Target, bacterial molybdopterin-guanine dinucleotide biosynthesis protein A: MFPRITKVRHIEKYRLELTFTNGEKAELDFRNRIVGRGGVFAPLEDVEFFKQVKVDHEIGTLVWPNEVDFCPDVLYGEATGKPLTVPEMATEGIE

Starting antibody Fv, numbered sequentially along each chain: VH: EVQLVQSGAEVKKPGSSVKVSCKASGGTFRDYPISWVRQAPGQGLEWMGGISPMYGTTNYAQKFQGRVTITADESTSTAYMELSSLRSEDTAVYYCARGLKGFYPVRPGIISWGQGTLVTVSS VL: NFMLTQPHSVSESPGKTVTISCTRSSGKIRSSFVYWYQQRPGSAPTTVIYRNDERPSGVPDRFSGSIDSSSNSASLTISGLKTEDEADYYCQSLDNSLDTWVFGGGTKLTVL

In silico complex, binder last:
Amino acid sequence: MFPRITKVRHIEKYRLELTFTNGEKAELDFRNRIVGRGGVFAPLEDVEFFKQVKVDHEIGTLVWPNEVDFCPDVLYGEATGKPLTVPEMATEGIE
Amino acid sequence: EVQLVQSGAEVKKPGSSVKVSCKASGGTFRDYPISWVRQAPGQGLEWMGGISPMYGTTNYAQKFQGRVTITADESTSTAYMELSSLRSEDTAVYYCARGLKGFYPVRPGIISWGQGTLVTVSS
Amino acid sequence: NFMLTQPHSVSESPGKTVTISCTRSSGKIRSSFVYWYQQRPGSAPTTVIYRNDERPSGVPDRFSGSIDSSSNSASLTISGLKTEDEADYYCQSLDNSLDTWVFGGGTKLTVL
């Protein structure tokens, strides 16, 4: 399982510093994930609302006050440049 | 109001596959994860996995990894669950469920359930 | 991973109060939120409690949820029981070590 987010710090505009369970820190720019997408993302375009992001420690990812979140595996891969790897089981043995 | 309407009941032979559809109405399809939960006759609920329609990212319960494929088609507001290599113990009602707003299918909380699809696996 | 254990059945008279327990076998109950689902016979489940104690719109306030850290359990309490409350009830929590949902075994509530 990929590392999970434990801390978030707002840098500027739509940039956040993320700290992960493995101790890594990385910066990620959320502009292209938010701006112009509409719907549930519209409030996040206001930087003062965007800054209210928190870590949901149950799921180990970012959550905003309107309950929007992101997949933590995607955030880790994008923040660190590592390929996405999800847990997979071989198809050996049918239960 | 969010509604999930599933495809009809199916009877399948062991070793075959089944694909159940789940059409969502209400709310913006891409903004909510869709999970699949099954219930064998007389048994409890069992999570199979889920998808974020926005990104197509999936998470599967370990028990079903390798046999289940969950997909979503934003253009038709429809999610699909395909279970392969069917066995008699896969006989169950299969539910789709719409989660809280966001993109992480593992996040718990269900705001709407489909009506269920009975899949019977018999020889 | 962990299991969530519920009593197989509970019963109580109309107008009374019932509590359904949900005990976590390993790790702390407060490591994840607990969700509660109601399933009437022949029907799909509906959500009656999310995040330990929050009611979705349309769920009567006689449904309440609570957590007891000392017994490592969650509880669903239904006061002013009505015959329409007769259903199966499931608790659910996230196992964040496996990124999977864990459901309790279910409790059949009979309203006599």

All structures and binding outcomes here are computed predictions rather than measurements.

## Mutant 1: heavy 54, 57 and 101

Q: How would you characterise the binding outcome of heavy M54→I + T57→I + K101→P?

A: Predicted binding improves, and this mutant becomes the parent, the design on which further changes are made. In CDR-H3, P101 keeps lysine's contact with target V40 and adds E67 and V68. In CDR-H2, I57 packs against target C71 and V74, where threonine only grazed V74, while I54 gives up target F41. The added nonpolar packing plausibly outweighs that loss, though no single change can take the credit.

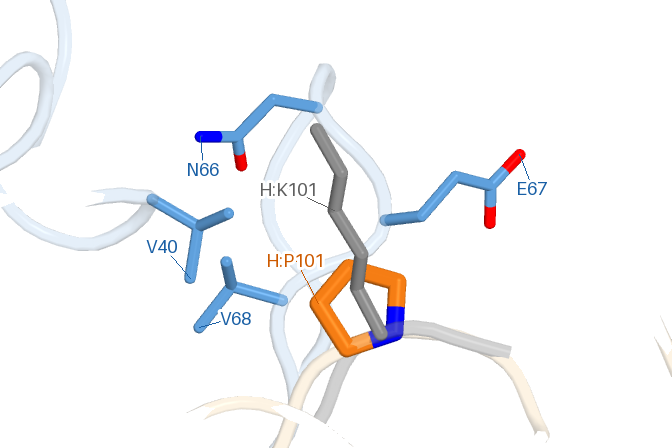
Heavy K101→P, with the old side chain gray, the new one orange, and target V40, E67 and V68 blue. Throughout, dashed lines are the polar contacts of just the one model drawn; the text counts only contacts that most of the models share.

## Mutant 2: heavy 28 and 31, light 98

Q: Can you tell me whether heavy T28→D + heavy D31→A + light L98→D damages the interface?

A: Yes, binding likely suffers badly, so the parent stays. Heavy A31 still touches target F41 but loses aspartate's packing against V40 and hydrogen bond to its backbone. Heavy Y104 also loses its bond to target R4. The other two changed positions have little or no contact, making heavy 31 the leading suspect.

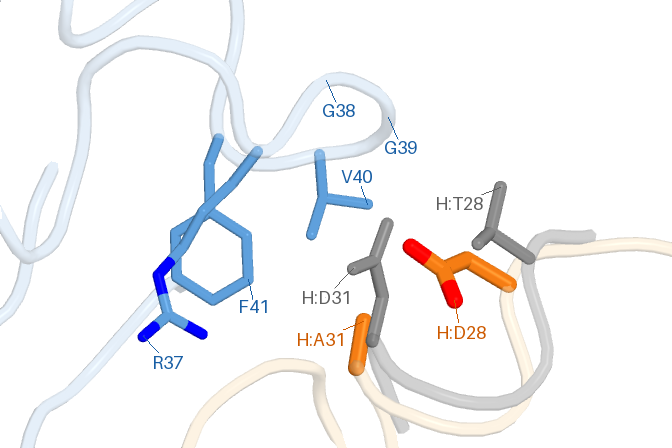
Heavy D31→A + T28→D, with target G39, V40 and F41.

## Mutant 3: heavy 103 and 108

Q: What happens to binding when the binder carries heavy F103→N + P108→Y?

A: It probably deteriorates sharply, and both changes are dropped. Heavy N103 gains hydrogen bonds to target R37 and D69 but leaves F41. Heavy Y108 meets target D56 and I59 instead of E58, and the binder shifts. New polar bonds seem a poor exchange for the original hydrophobic fit.

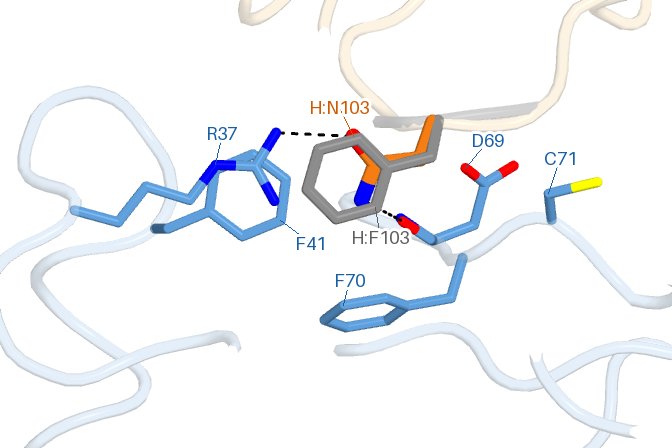
Heavy F103→N, with target R37, F41, D69 and F70.

## Mutant 4: heavy 102 and 103, light 31

Q: How does heavy G102→N + heavy F103→D + light S31→D change affinity?

A: It is predicted to lower it greatly, so the parent stands. No reliable complex emerges, leaving the new contacts unknown. In the parent, heavy F103 lies against target F41 and F70, beside D69, a hydrophobic and acidic setting that would presumably disfavor aspartate.

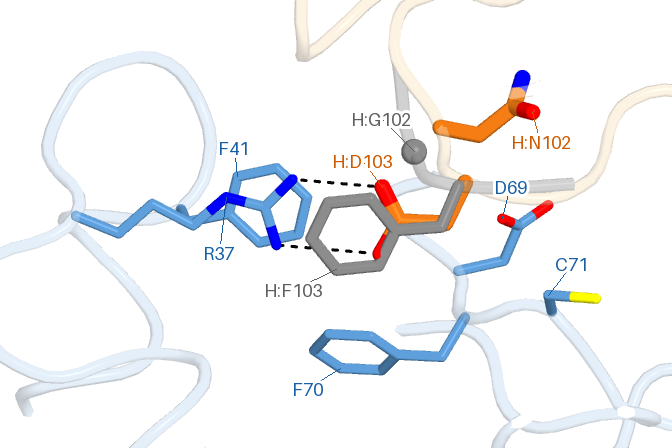
Heavy F103→D + G102→N, with target F41, D69 and F70.

## Mutant 5: heavy 56 and 103

Q: What does heavy G56→I + F103→L do to the strength of the complex?

A: It strengthens the modelled complex, and both changes carry forward. Heavy L103 retains the packing against target F41 and F70 and adds a hydrogen bond between its backbone and that of D69. Heavy I56 has no lasting contact here. Leucine, still hydrophobic but smaller, may let the backbones fit together better.

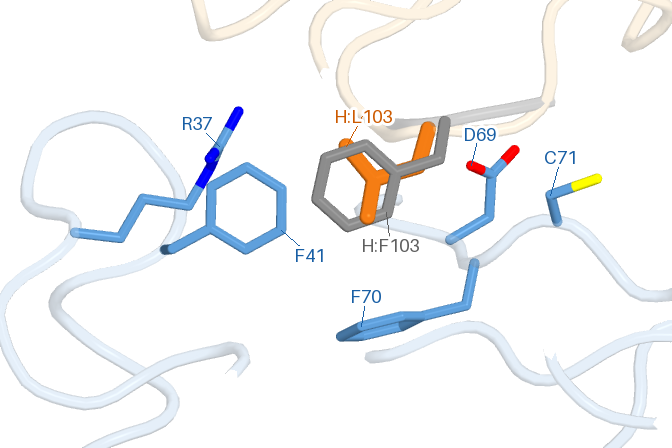
Heavy F103→L, with target F41, D69 and F70.

## Mutant 6: light 30 and 31

Q: How would you characterise the binding outcome of light R30→G + S31→P?

A: Predicted binding improves, making this the new parent. Light 30 has no stable target contact before or after, and light P31 only brushes target E58. The contacts do not explain the gain, although glycine and proline could alter the preferred shape of CDR-L1.

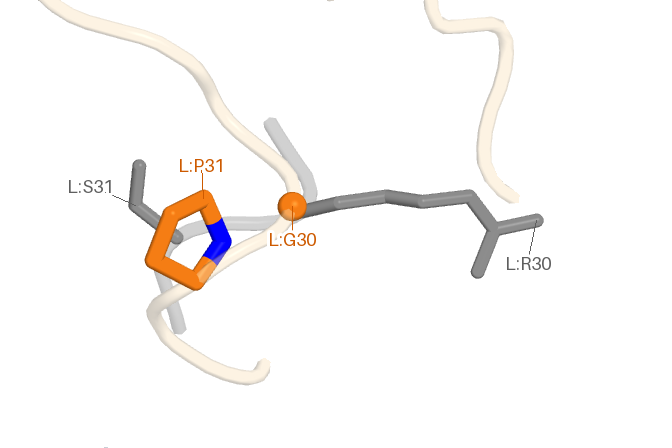
Light S31→P + R30→G, with no target residue near enough to draw.

## Mutant 7: heavy 104 and 107

Q: Does heavy Y104→H + R107→S damage the interface?

A: Yes, binding likely suffers severely, and the parent is kept. The mutant cannot be placed reliably. In the parent, heavy Y104 hydrogen-bonds to target R4 and rests against I59, C71 and P72, while heavy R107 forms salt bridges with target E67 and D69. Histidine lacks tyrosine's reach and serine lacks arginine's charge, so both anchors may fail.

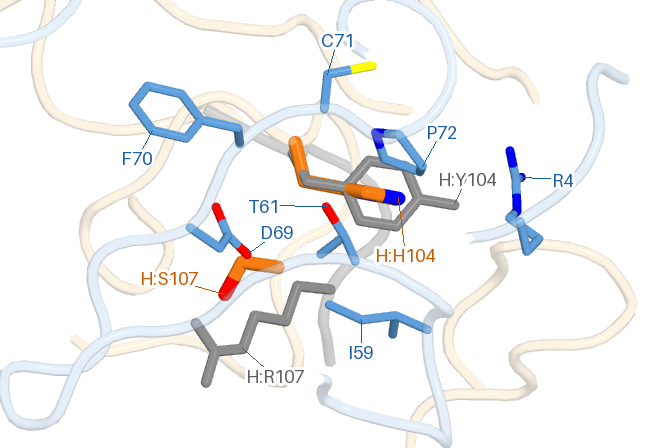
Heavy Y104→H + R107→S, with target R4, I59, D69 and P72.

## Mutant 8: heavy 101, light 31

Q: What happens to binding with heavy P101→I + light P31→Y?

A: It probably deteriorates greatly, so both prolines stay. Heavy I101 keeps target V40 but loses E67, and light Y31 finds no stable partner. Heavy D31 and L103 each lose a hydrogen bond to the target's backbone. Proline's rigidity may hold the loops in position for those bonds.

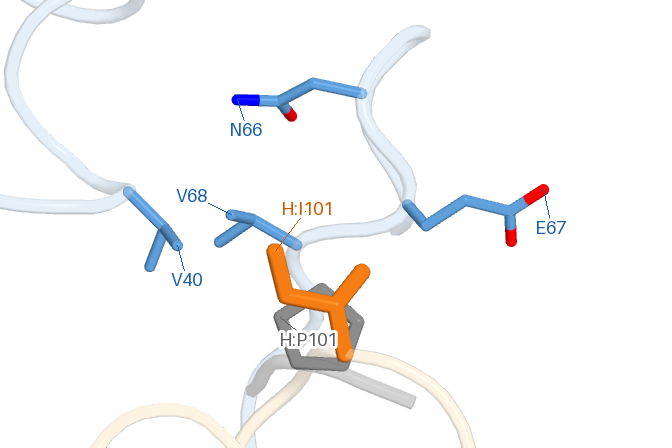
Heavy P101→I, with target V40, E67 and V68.

## Mutant 9: heavy 101 and 107

Q: How does heavy P101→N + R107→W change affinity?

A: Predicted affinity falls steeply, and the parent remains. The mutant has no dependable binding orientation. Tryptophan cannot reproduce arginine's salt bridges to target E67 and D69, and polar asparagine may suit target V40 less than proline does. Either could be responsible.

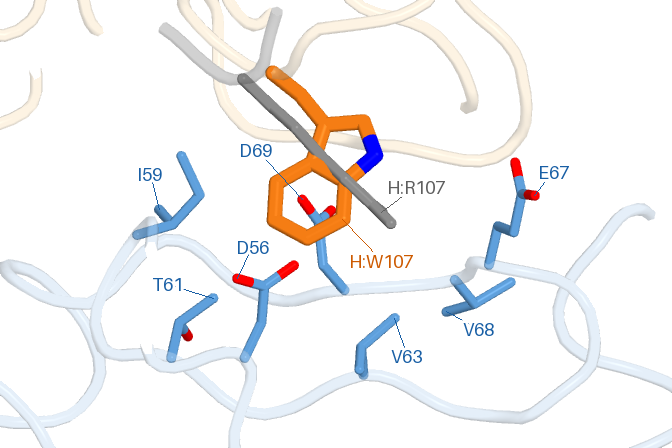
Heavy R107→W, with target I59, V63, E67 and D69.

## Mutant 10: heavy 31, light 99

Q: What does heavy D31→N + light D99→N do to the strength of the complex?

A: It is expected to weaken it substantially, so neither change is kept. Heavy N31 still touches target V40 but loses the hydrogen bond to its backbone. Light N99 trades a salt bridge with target R4 for hydrogen bonds to R4 and D73 and contact with F2. Size hardly changes, suggesting that at least one carboxylate matters.

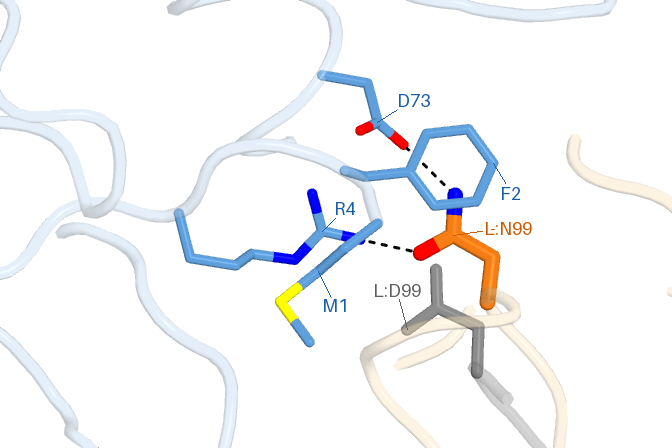
Light D99→N, with target F2, R4 and D73.

## Mutant 11: heavy 56 and 103

Q: How would you characterise the binding outcome of heavy I56→G + L103→Y?

A: Predicted binding is impaired, and the parent stays. Heavy I56 packs against target E92 in the current parent, whereas glycine only skims M89 and A90. Heavy Y103 keeps leucine's contacts and adds target R37 and C71. Losing isoleucine or accommodating a bulkier ring may cost more than those additions supply.

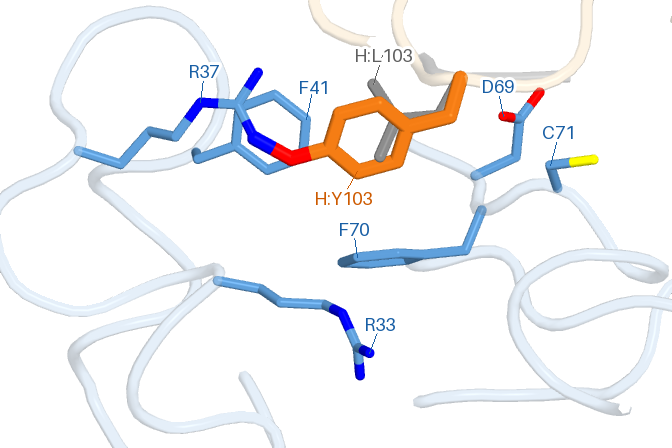
Heavy L103→Y, with target R37, F41, F70 and C71.

## Mutant 12: heavy 108, light 31 and 99

Q: Can you tell me whether heavy P108→R + light P31→Y + light D99→K damages the interface?

A: Yes, binding likely suffers greatly, and the mutant is set aside. Light K99 replaces the salt bridge to target R4 with a probably repulsive pairing of positive charges. Heavy R108 leaves target E58 for a salt bridge with E67, while heavy P101 and R107 each lose an interaction with that residue. Light Y31, like proline, only grazes target E58.

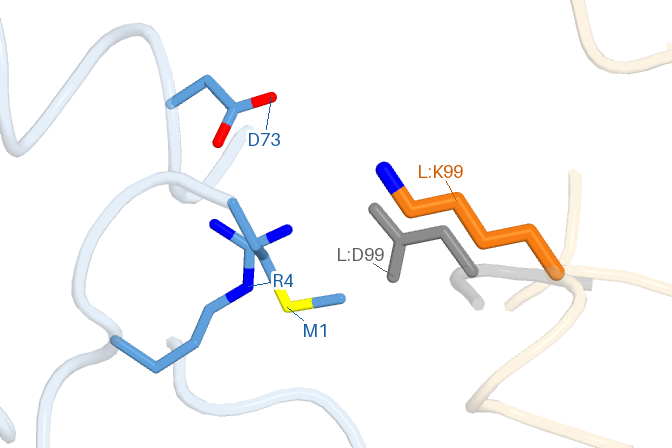
Light D99→K, with target M1, R4 and D73.

## Mutant 13: heavy 53 and 103

Q: What happens to binding when the binder carries heavy P53→L + L103→F?

A: It probably deteriorates, so the parent is retained. Heavy F103 keeps target F41 and F70 and adds C71, but loses the backbone-to-backbone bond with D69 that arrived with leucine. Heavy 53 has no lasting target contact either way, though an effect on loop shape remains possible.

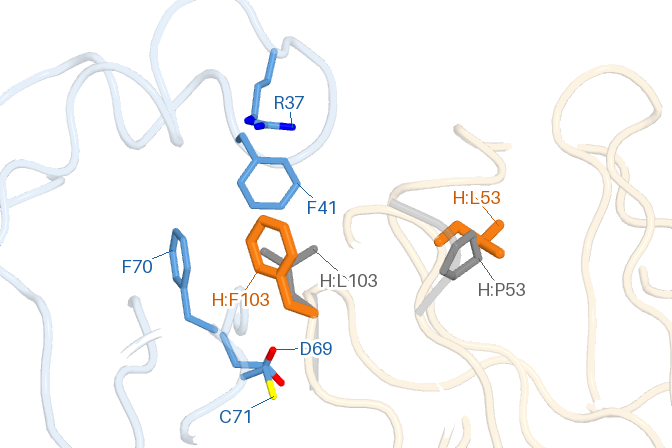
Heavy L103→F + P53→L, with target F41, D69, F70 and C71.

## Mutant 14: heavy 103 and 107

Q: How does heavy L103→Y + R107→P change affinity?

A: Expected affinity drops sharply, and the parent stands. No trustworthy complex is found. Heavy Y103 still allowed one in mutant 11, so suspicion falls on heavy P107, which cannot form salt bridges with target E67 and D69 and may distort CDR-H3.

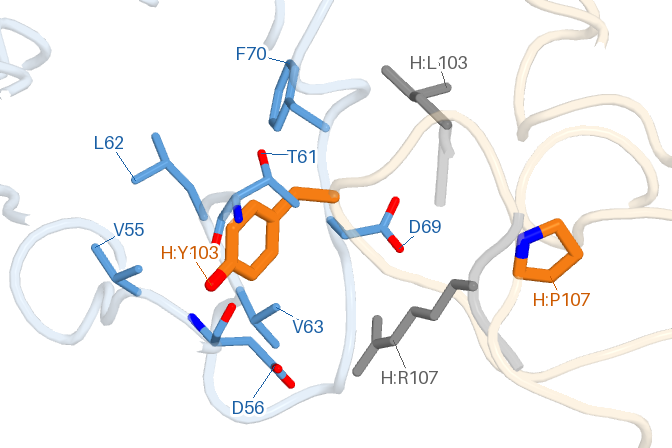
Heavy L103→Y + R107→P laid onto the parent's pose, with target D56, V63, D69 and F70.

## Mutant 15: heavy 31, light 97

Q: What does heavy D31→F + light S97→Y do to the strength of the complex?

A: It greatly weakens the modelled complex, and neither change is adopted. Heavy F31 spreads across target G38 through F41 but loses the hydrogen bond to the V40 backbone, and heavy Y104 loses its bond to target R4. Light Y97, like serine, only brushes target M1. Broader packing apparently cannot replace those bonds.

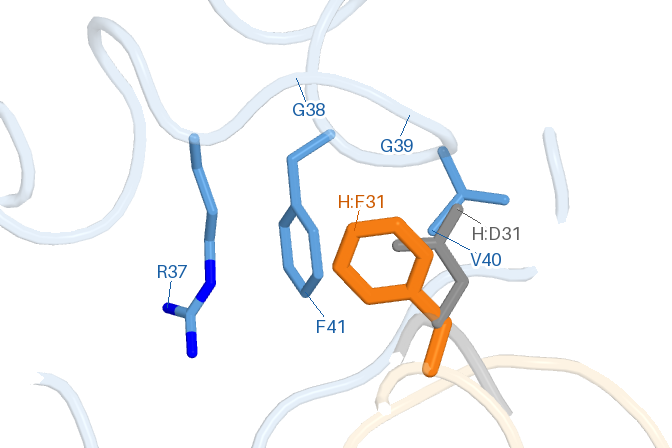
Heavy D31→F, with target G38, G39, V40 and F41.

## What this target wants

The best design combines mutants 1, 5 and 6 and is predicted to bind far better than the start. It carries heavy M54→I + G56→I + T57→I + K101→P + F103→L and light R30→G + S31→P.

Its sequence: VH: EVQLVQSGAEVKKPGSSVKVSCKASGGTFRDYPISWVRQAPGQGLEWMGGISPIYIITNYAQKFQGRVTITADESTSTAYMELSSLRSEDTAVYYCARGLPGLYPVRPGIISWGQGTLVTVSS VL: NFMLTQPHSVSESPGKTVTISCTRSSGKIGPSFVYWYQQRPGSAPTTVIYRNDERPSGVPDRFSGSIDSSSNSASLTISGLKTEDEADYYCQSLDNSLDTWVFGGGTKLTVL

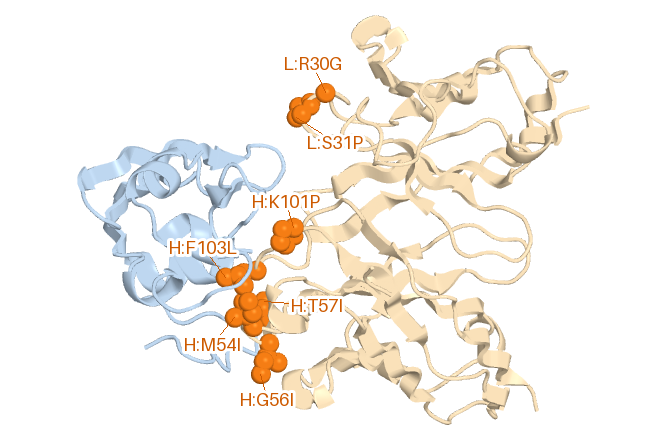
The whole final complex, with the target pale blue, the binder pale orange, and side chains that differ from the start as orange spheres.

Every mutant combines changes, so preferences at single positions are inferences. The predictions favor an interface centered on heavy CDR-H3: rigid proline at 101 against target V40, compact hydrophobic leucine at 103 against target F41 and F70, tyrosine at 104 reaching target R4, and arginine at 107 pairing with target E67 and D69.

Around that core, they favor aspartate at heavy 31 for the target V40 backbone and at light 99 for target R4, with isoleucines at heavy 56 and 57 for packing. Light F33 and N96 hold target E58 and light R51 pairs with target E67, though none of these is varied. Light G30 and P31 are favored together despite little contact.

The predictions argue against polar or charged residues at heavy 103, replacing heavy R107 or P101, and removing either aspartate, including by charge reversal beside target R4. Larger side chains often add contacts, but the favored designs preserve the salt bridges and the hydrogen bonds to the target's backbone.